# A nanobody against a helix-and-loop site on a transposase

A glutamate projects from a helix of the target, flanked by basic side chains and close to a hydrophobic patch. This site belongs to a transposase IS111A/IS1328/IS1533 N-terminal domain-containing protein from Campylobacteraceae. Every structure and change in binding described here is computed, and none is measured.

Target sequence: MDEILLKNSIILKKSQSVNLNELFKTRSYSCMLGVDLSSKNVIVFYRDAKSRFISKDALRLEEMSKVVIKQSGRVVKEKLFFYNSEICSKALNLLKQSGWKCFFVM

Starting nanobody: QVQLQESGGGLVQPGGSLRLSCAASGTTFDNAHLGWYRQAPGKERELVASIFTFGFSDYAESVEGRFTISRDNVKNTLYLQMNSLKPEDTAMYYCRDIVNGSWGQGTQVTVSS

Here is the predicted structure of the unmutated complex.
Amino acid sequence: MDEILLKNSIILKKSQSVNLNELFKTRSYSCMLGVDLSSKNVIVFYRDAKSRFISKDALRLEEMSKVVIKQSGRVVKEKLFFYNSEICSKALNLLKQSGWKCFFVM
Amino acid sequence: QVQLQESGGGLVQPGGSLRLSCAASGTTFDNAHLGWYRQAPGKERELVASIFTFGFSDYAESVEGRFTISRDNVKNTLYLQMNSLKPEDTAMYYCRDIVNGSWGQGTQVTVSS
Repeated sequence: MDEILLKNSIILKKSQSVNLNELFKTRSYSCMLGVDLSSKNVIVFYRDAKSRFISKDALRLEEMSKVVIKQSGRVVKEKLFFYNSEICSKALNLLKQSGWKCFFVM
Repeated sequence: QVQLQESGGGLVQPGGSLRLSCAASGTTFDNAHLGWYRQAPGKERELVASIFTFGFSDYAESVEGRFTISRDNVKNTLYLQMNSLKPEDTAMYYCRDIVNGSWGQGTQVTVSS
């Protein structure tokens, strides 16, 4: 996670990993809560999966983020999504309309 | 202030079936992410199945194909259909409103000959 953030010029003053396995049955996602240099709360998801990201995945990601944000008690201002697969254009549009900033990583 | 109450547990033989129910009071399940957890003696509590507001469901590998989670938003009830039960499914089963962190009191499921 930290290496991917640095490669995309994202700096968090404070961060903590979120254990998704207690809340969801997923092995493809990593999640972090943090605070950026402007003191905004940020949630970060990284999907490490080879399968194409489709609209169902976008709905799943959005719901997972809502659960994590609610449990954190934070007012999250930025939602960042990192992925390393092909992505369906409908899925990408759904994420952007929900306020996600999306980053393809190698 | 949601209260969750499980029912439908009991003693069954291997290969049998049970249907667990979880009724909510004090609020509705709408827009909730819901799940069933279980805890066997000497084991950590584990997520068995969960259901998303849009109807997509996740299952633990150990129960996939045998268990089915479902919800009835009109009756404000979450279900777990458990088929082809095995002795290793013996546990206390808990309903959870995962979004709000609320837990039910649990219902015992025992699979024994």

Numbering is sequential along each chain, with no antibody scheme. Each variant mutates the template, the best nanobody so far, and is compared with it.

## CDR2 and the CDR3 contact

The first variant combines p.Tyr59Phe and p.Ile98Leu. Tyr59 in CDR2 grazes target Lys25, while Ile98 in CDR3 packs against target Leu23 and makes a backbone hydrogen bond to Gln71. Predicted binding trails that of the template. Both replacements keep these contacts, but binder Leu47 loses its backbone hydrogen bond to target Lys25, and binder Phe54 leaves target Arg60. Even conservative mutations may shift the fit elsewhere.

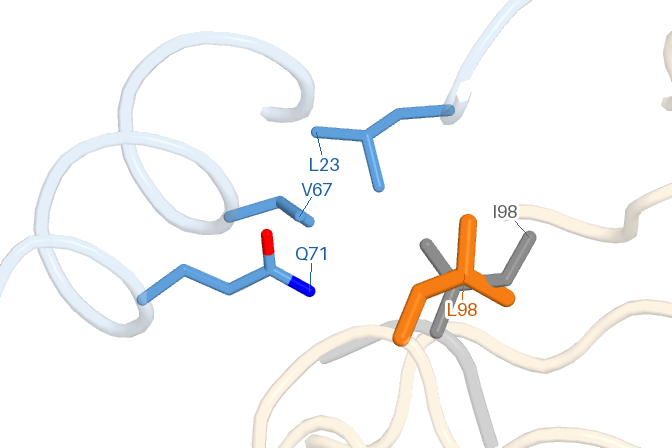
Binder p.Ile98Leu near target Leu23, Val67 and Gln71, with the old side chain gray, the new one orange and target residues blue. Each close-up shows one of several predicted models, with close polar atoms joined by dashes; a bond that most other predictions lack is treated as absent in the text.

Next, p.Phe54Tyr changes a CDR2 ring resting on target Leu59 and Arg60, and p.Arg96Glu reverses a CDR3 charge that skims target Glu22, Leu23 and Gln71. The model suggests that affinity falls far below the template's. No reliable complex emerges. Placing an acid near target Glu22 could be costly, but neither mutation is tested alone.

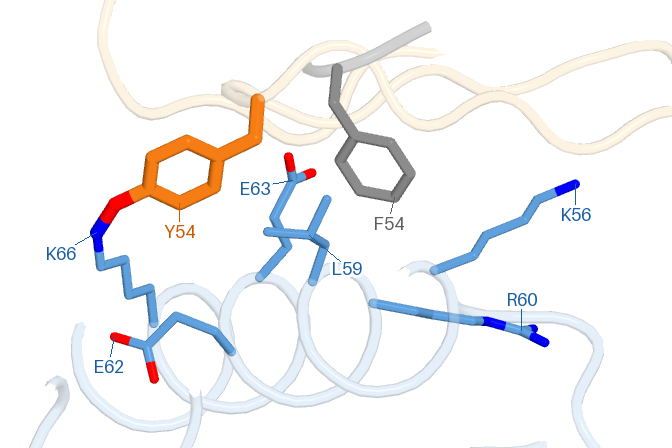
Binder p.Phe54Tyr near target Leu59, Arg60 and Glu63.

Another variant pairs p.Thr53Arg with p.Ile98Asp. Thr53 in CDR2 nestles against target Glu63, hydrogen-bonding through backbone and side chain, and Ile98 lies on target Leu23. The pair produces much looser predicted binding, with no dependable placement. Arginine may be too long for threonine's niche, and aspartate is a poor partner for leucine.

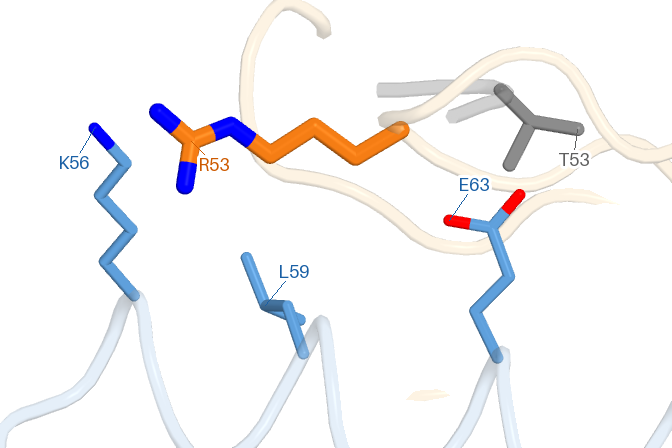
Binder p.Thr53Arg near target Lys56, Leu59 and Glu63.

On its own, p.Phe56Asp replaces a CDR2 ring lying against target Lys56. Predicted binding far surpasses that of the template. Aspartate keeps that contact and adds a salt bridge to target Arg60, while binder Asn100 gains a hydrogen bond to target Lys70. An acid probably suits this basic surface better than a ring does. This variant becomes the template.

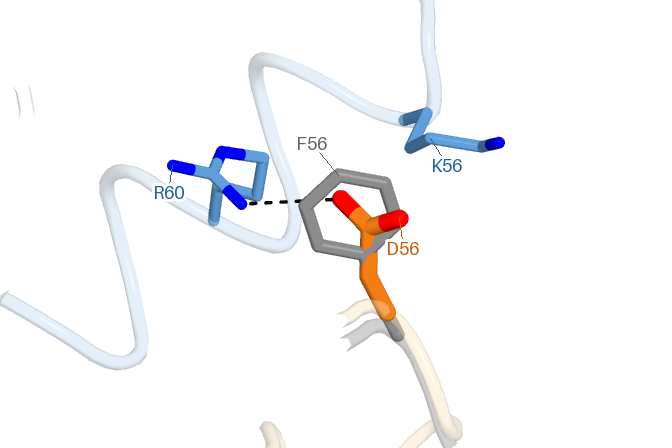
Binder p.Phe56Asp beside target Lys56 and Arg60.

With p.Phe54Ser, the binder gives up the ring covering target Leu59 and Arg60. The model puts affinity lower than before. Serine only brushes target Glu63, so lost packing is the likely cost.

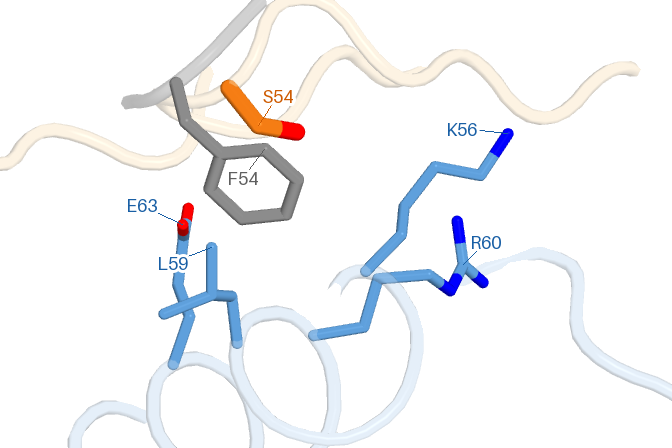
Binder p.Phe54Ser near target Leu59, Arg60 and Glu63.

## CDR1 and the approach to target Glu63

In CDR1, p.Asp30Ser alters a residue with no persistent target contact. It produces about equivalent predicted binding, and the template stays. Serine makes no lasting contact either, which probably explains the indifference.

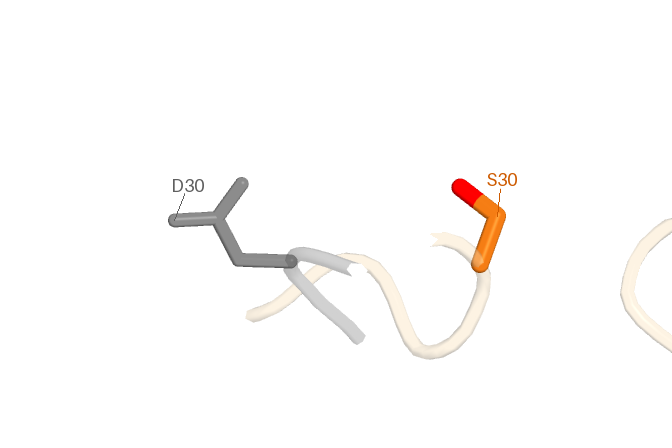
Binder p.Asp30Ser, with the old binder laid onto the new pose and no target residue near enough to draw.

Now p.His33Pro accompanies p.Phe54Thr. His33 in CDR1 packs against target Phe24, Glu63 and Val67 and hydrogen-bonds to Glu63, while Phe54 covers target Leu59 and Arg60. Predicted binding falls far behind the template's, and the complex is uncertain. Proline cannot donate a hydrogen bond and restricts the backbone, which may compound the loss of the Phe54 ring.

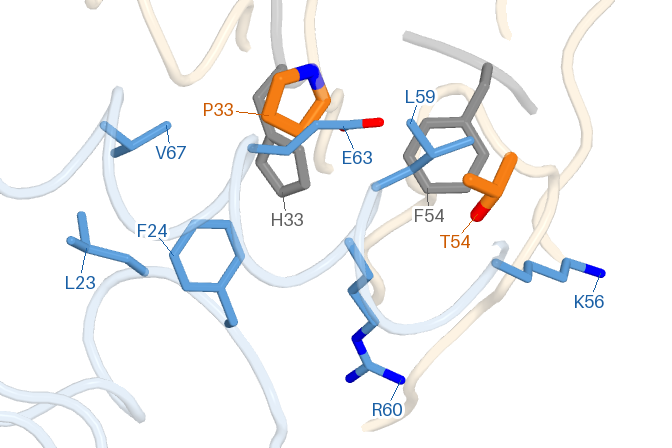
Binder p.His33Pro and p.Phe54Thr near target Phe24, Leu59, Arg60, Glu63 and Val67.

The mutations p.His33Phe and p.Thr53Lys both replace hydrogen-bond partners of target Glu63. The model suggests much lower affinity and finds no convincing arrangement. Phenylalanine has no polar group, and lysine may overshoot the glutamate despite its complementary charge. Either could be responsible.

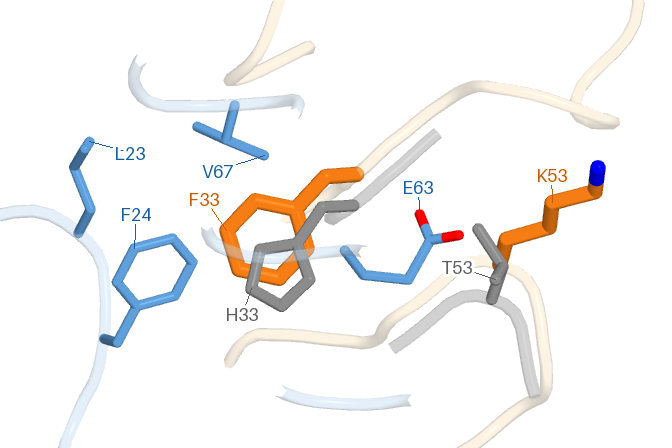
Binder p.His33Phe and p.Thr53Lys near target Leu23, Phe24, Glu63 and Val67.

## CDR2 along the basic surface

One variant combines p.Asp56Asn, p.Tyr59Arg and p.Ile98Arg. Asp56 bridges to target Arg60, Tyr59 grazes target Lys25, and Ile98 packs on target Leu23. Together they produce far looser predicted binding and no trustworthy pose. Each makes the binder more positive, plausibly a liability against so many lysines and arginines.

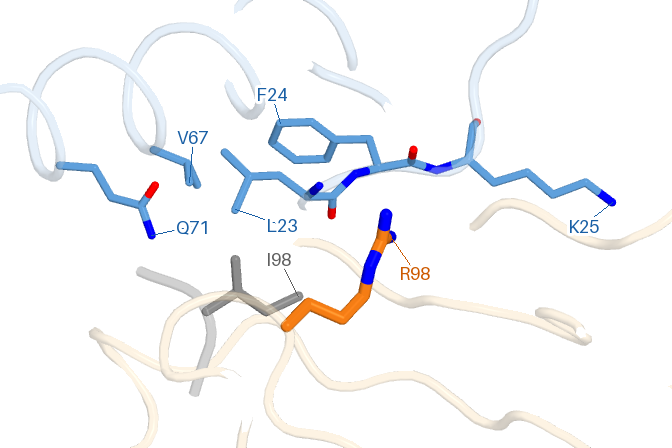
Binder p.Ile98Arg near target Leu23, Val67 and Gln71.

The combination p.Thr53Arg, p.Asp56Trp and p.Asp58Tyr replaces the threonine on target Glu63 and the CDR2 aspartates paired with target Arg60. Asp58 also touches target Lys25. Predicted binding trails the template's badly, and the model cannot settle the complex. Lost charge pairing and added bulk may both contribute.

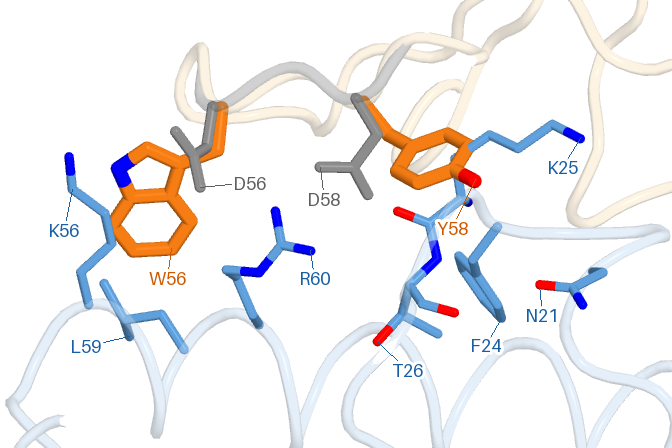
Binder p.Asp56Trp and p.Asp58Tyr near target Lys25, Lys56 and Arg60, with the variant laid onto the earlier design's pose.

Also in CDR2, p.Ser50Ile enlarges a residue that just reaches target Leu23, while p.Phe54Leu trims the side chain on target Leu59 and Arg60. The model leaves affinity much lower than before, with the docking unresolved. Isoleucine might crowd the interface, but no contacts are available to confirm this.

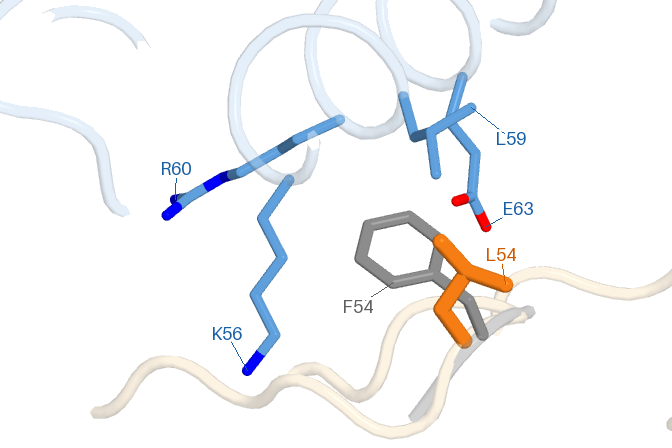
Binder p.Phe54Leu near target Leu59, Arg60 and Glu63.

## Around target Phe24 and Val67

Here p.His33Tyr, p.Phe54Ser and p.Val99Tyr come together. His33 touches target Phe24, Glu63 and Val67, Phe54 lies on target Leu59 and Arg60, and Val99 in CDR3 skims target Val67, Lys70 and Gln71. The combination produces tighter predicted binding and becomes the template.

Tyr33 keeps the packing on target Phe24 and Val67 but trades the Glu63 hydrogen bond for one to the backbone of target Leu23. Tyr99 spreads over target Lys66, Val67 and Lys70, while Ser54 hardly meets Glu63. Binder Glu61 gains a salt bridge to target Arg27, although binder Asp58 leaves target Lys25 and binder Asn100 loses its bond to Lys70. Since p.Phe54Ser alone is unfavorable, one or both tyrosines probably supply the gain.

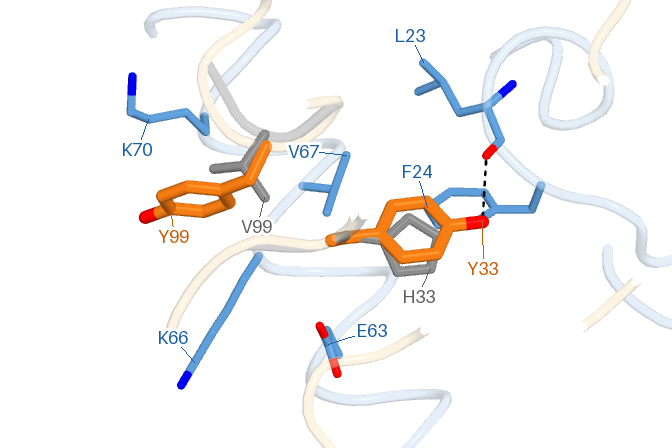
Binder p.His33Tyr and p.Val99Tyr among target Leu23, Phe24, Lys66, Val67 and Lys70.

The single mutation p.Tyr33Arg replaces the ring that contacts target Phe24 and Val67 and bonds to the Leu23 backbone. Predicted binding drops far below the template's, and no credible pose remains. Although target Glu63 is nearby, a flexible, charged chain apparently cannot substitute for a polar ring on this hydrophobic patch.

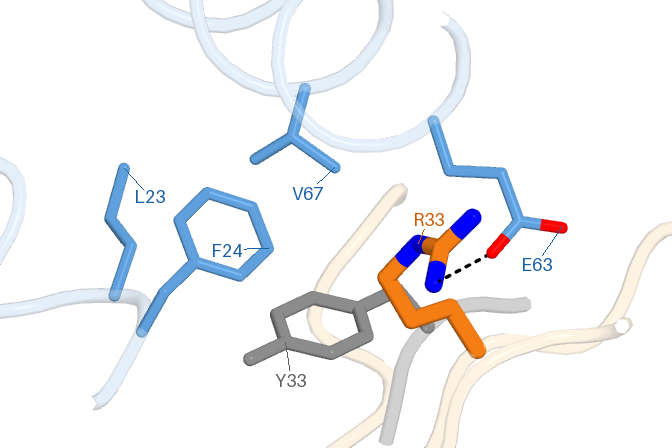
Binder p.Tyr33Arg near target Leu23, Phe24, Glu63 and Val67.

On either side of Tyr33, p.Ala32His changes a residue that grazes target Glu63, and p.Leu34Met changes one with no steady target contact. The model suggests higher affinity than before, so both are carried forward. His32 still only grazes the glutamate, and Met34 gains no partner. The contacts do not explain the improvement.

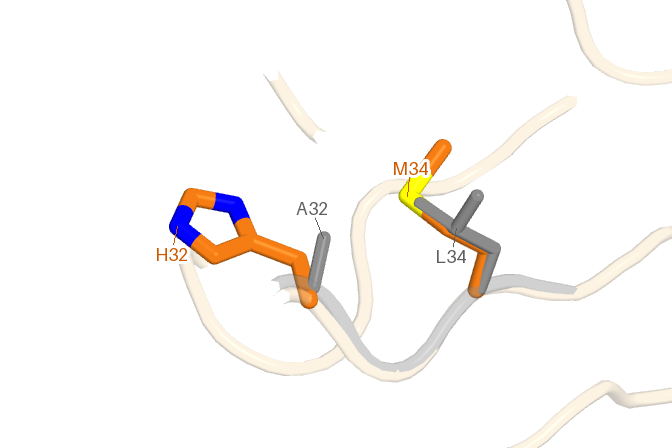
Binder p.Ala32His and p.Leu34Met, with no target residue near enough to draw.

## Facing target Arg60 and Lys70

Next, p.Asp58Tyr replaces an acid paired with target Arg60, and p.Asn100Glu alters a CDR3 residue that brushes target Lys70. They produce much looser predicted binding. Glu100 forms a salt bridge with Lys70, Tyr58 packs on target Lys25, and binder Phe52 picks up target Phe24. However, the Arg60 bridge from position 58 disappears, and binder Leu47 loses its Phe24 packing and Lys25 backbone bond. These losses seem to outweigh the new contacts.

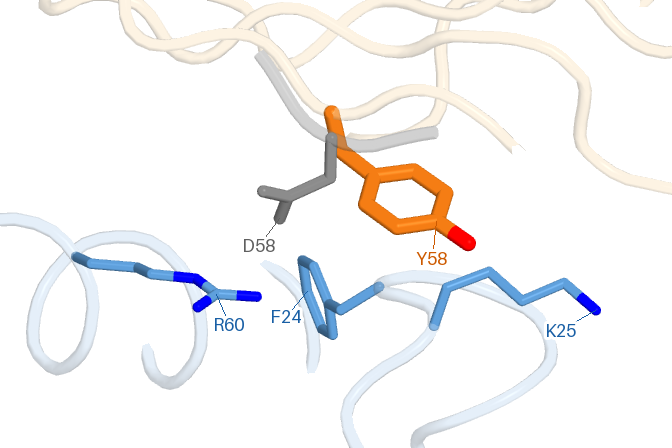
Binder p.Asp58Tyr near target Phe24, Lys25 and Arg60.

A further variant carries p.Phe52Ile, p.Asp58Asn and p.Asn100Ala. Phe52 in CDR2 rests on target Arg60, Glu63 and Met64, Asp58 pairs with Arg60, and Asn100 skims target Lys70. Predicted binding lags far behind the template's, with no secure placement. Removing both a ring and a charge beside Arg60 is a plausible cause.

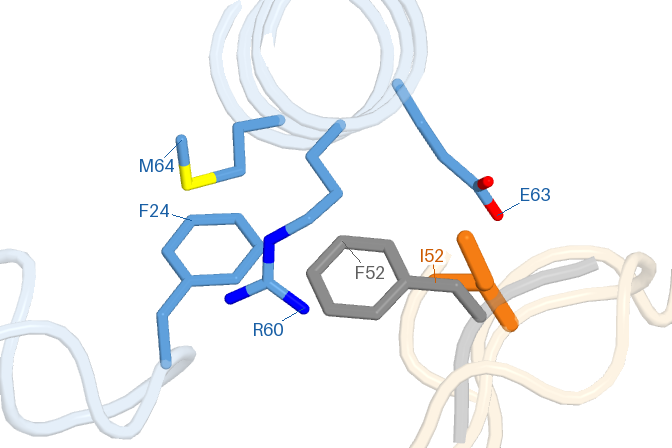
Binder p.Phe52Ile near target Phe24, Arg60, Glu63 and Met64, with the variant laid onto the earlier design's pose.

Alone, p.Asn100Gln lengthens the amide that lightly touches target Lys70. The model leaves affinity about where it was, and the template stands. Glutamine makes the same glancing contact, so the extra reach appears to add little.

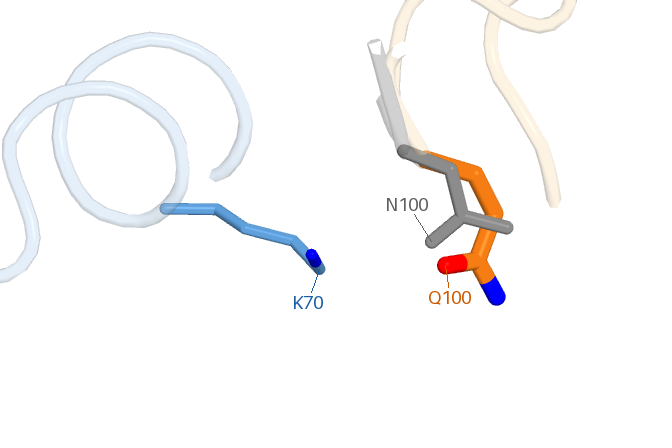
Binder p.Asn100Gln beside target Lys70.

## What the site favors

The best design carries p.Ala32His, p.His33Tyr, p.Leu34Met, p.Phe54Ser, p.Phe56Asp and p.Val99Tyr. It is predicted to bind far better than the starting nanobody, through a confidently modelled interface.

Its sequence: QVQLQESGGGLVQPGGSLRLSCAASGTTFDNHYMGWYRQAPGKERELVASIFTSGDSDYAESVEGRFTISRDNVKNTLYLQMNSLKPEDTAMYYCRDIYNGSWGQGTQVTVSS

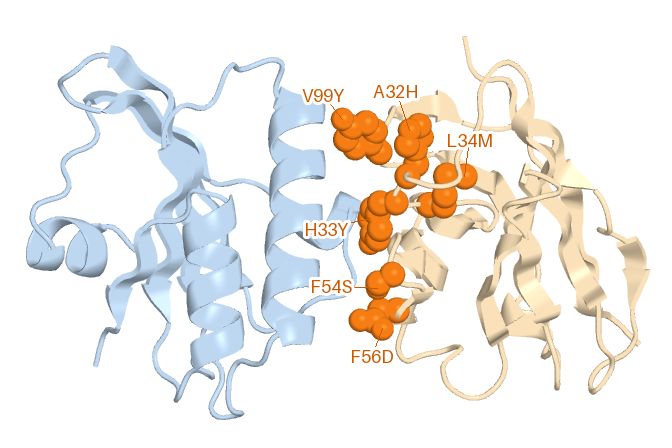
The whole final complex, with the target pale blue, the binder pale orange and side chains that differ from the start as orange spheres.

The predictions favor acids at binder positions 56 and 58, facing target Lys56 and Arg60. Asp56 is the clearest single gain, although in the best design it only packs on Lys56, while Asp58 holds the Arg60 salt bridge. They also favor a polar ring at 33 and, less certainly, tyrosine at 99, both reaching target Val67.

The favored design keeps the binder's aromatic Phe52 against the helix, compact Thr53 bonded to target Glu63, and hydrophobic Ile98 on target Leu23. From the framework, Tyr37, Leu47 and Glu61 engage target Glu22, Lys25 and Arg27, respectively. Serine at binder position 30 and glutamine at 100 are tolerated.

The predictions argue against arginine at binder position 33 and against serine at 54 on its own. Long basic side chains at 53, charges at 98 and loss of the acid at 58 also look unfavorable, though that evidence comes only from combined mutations.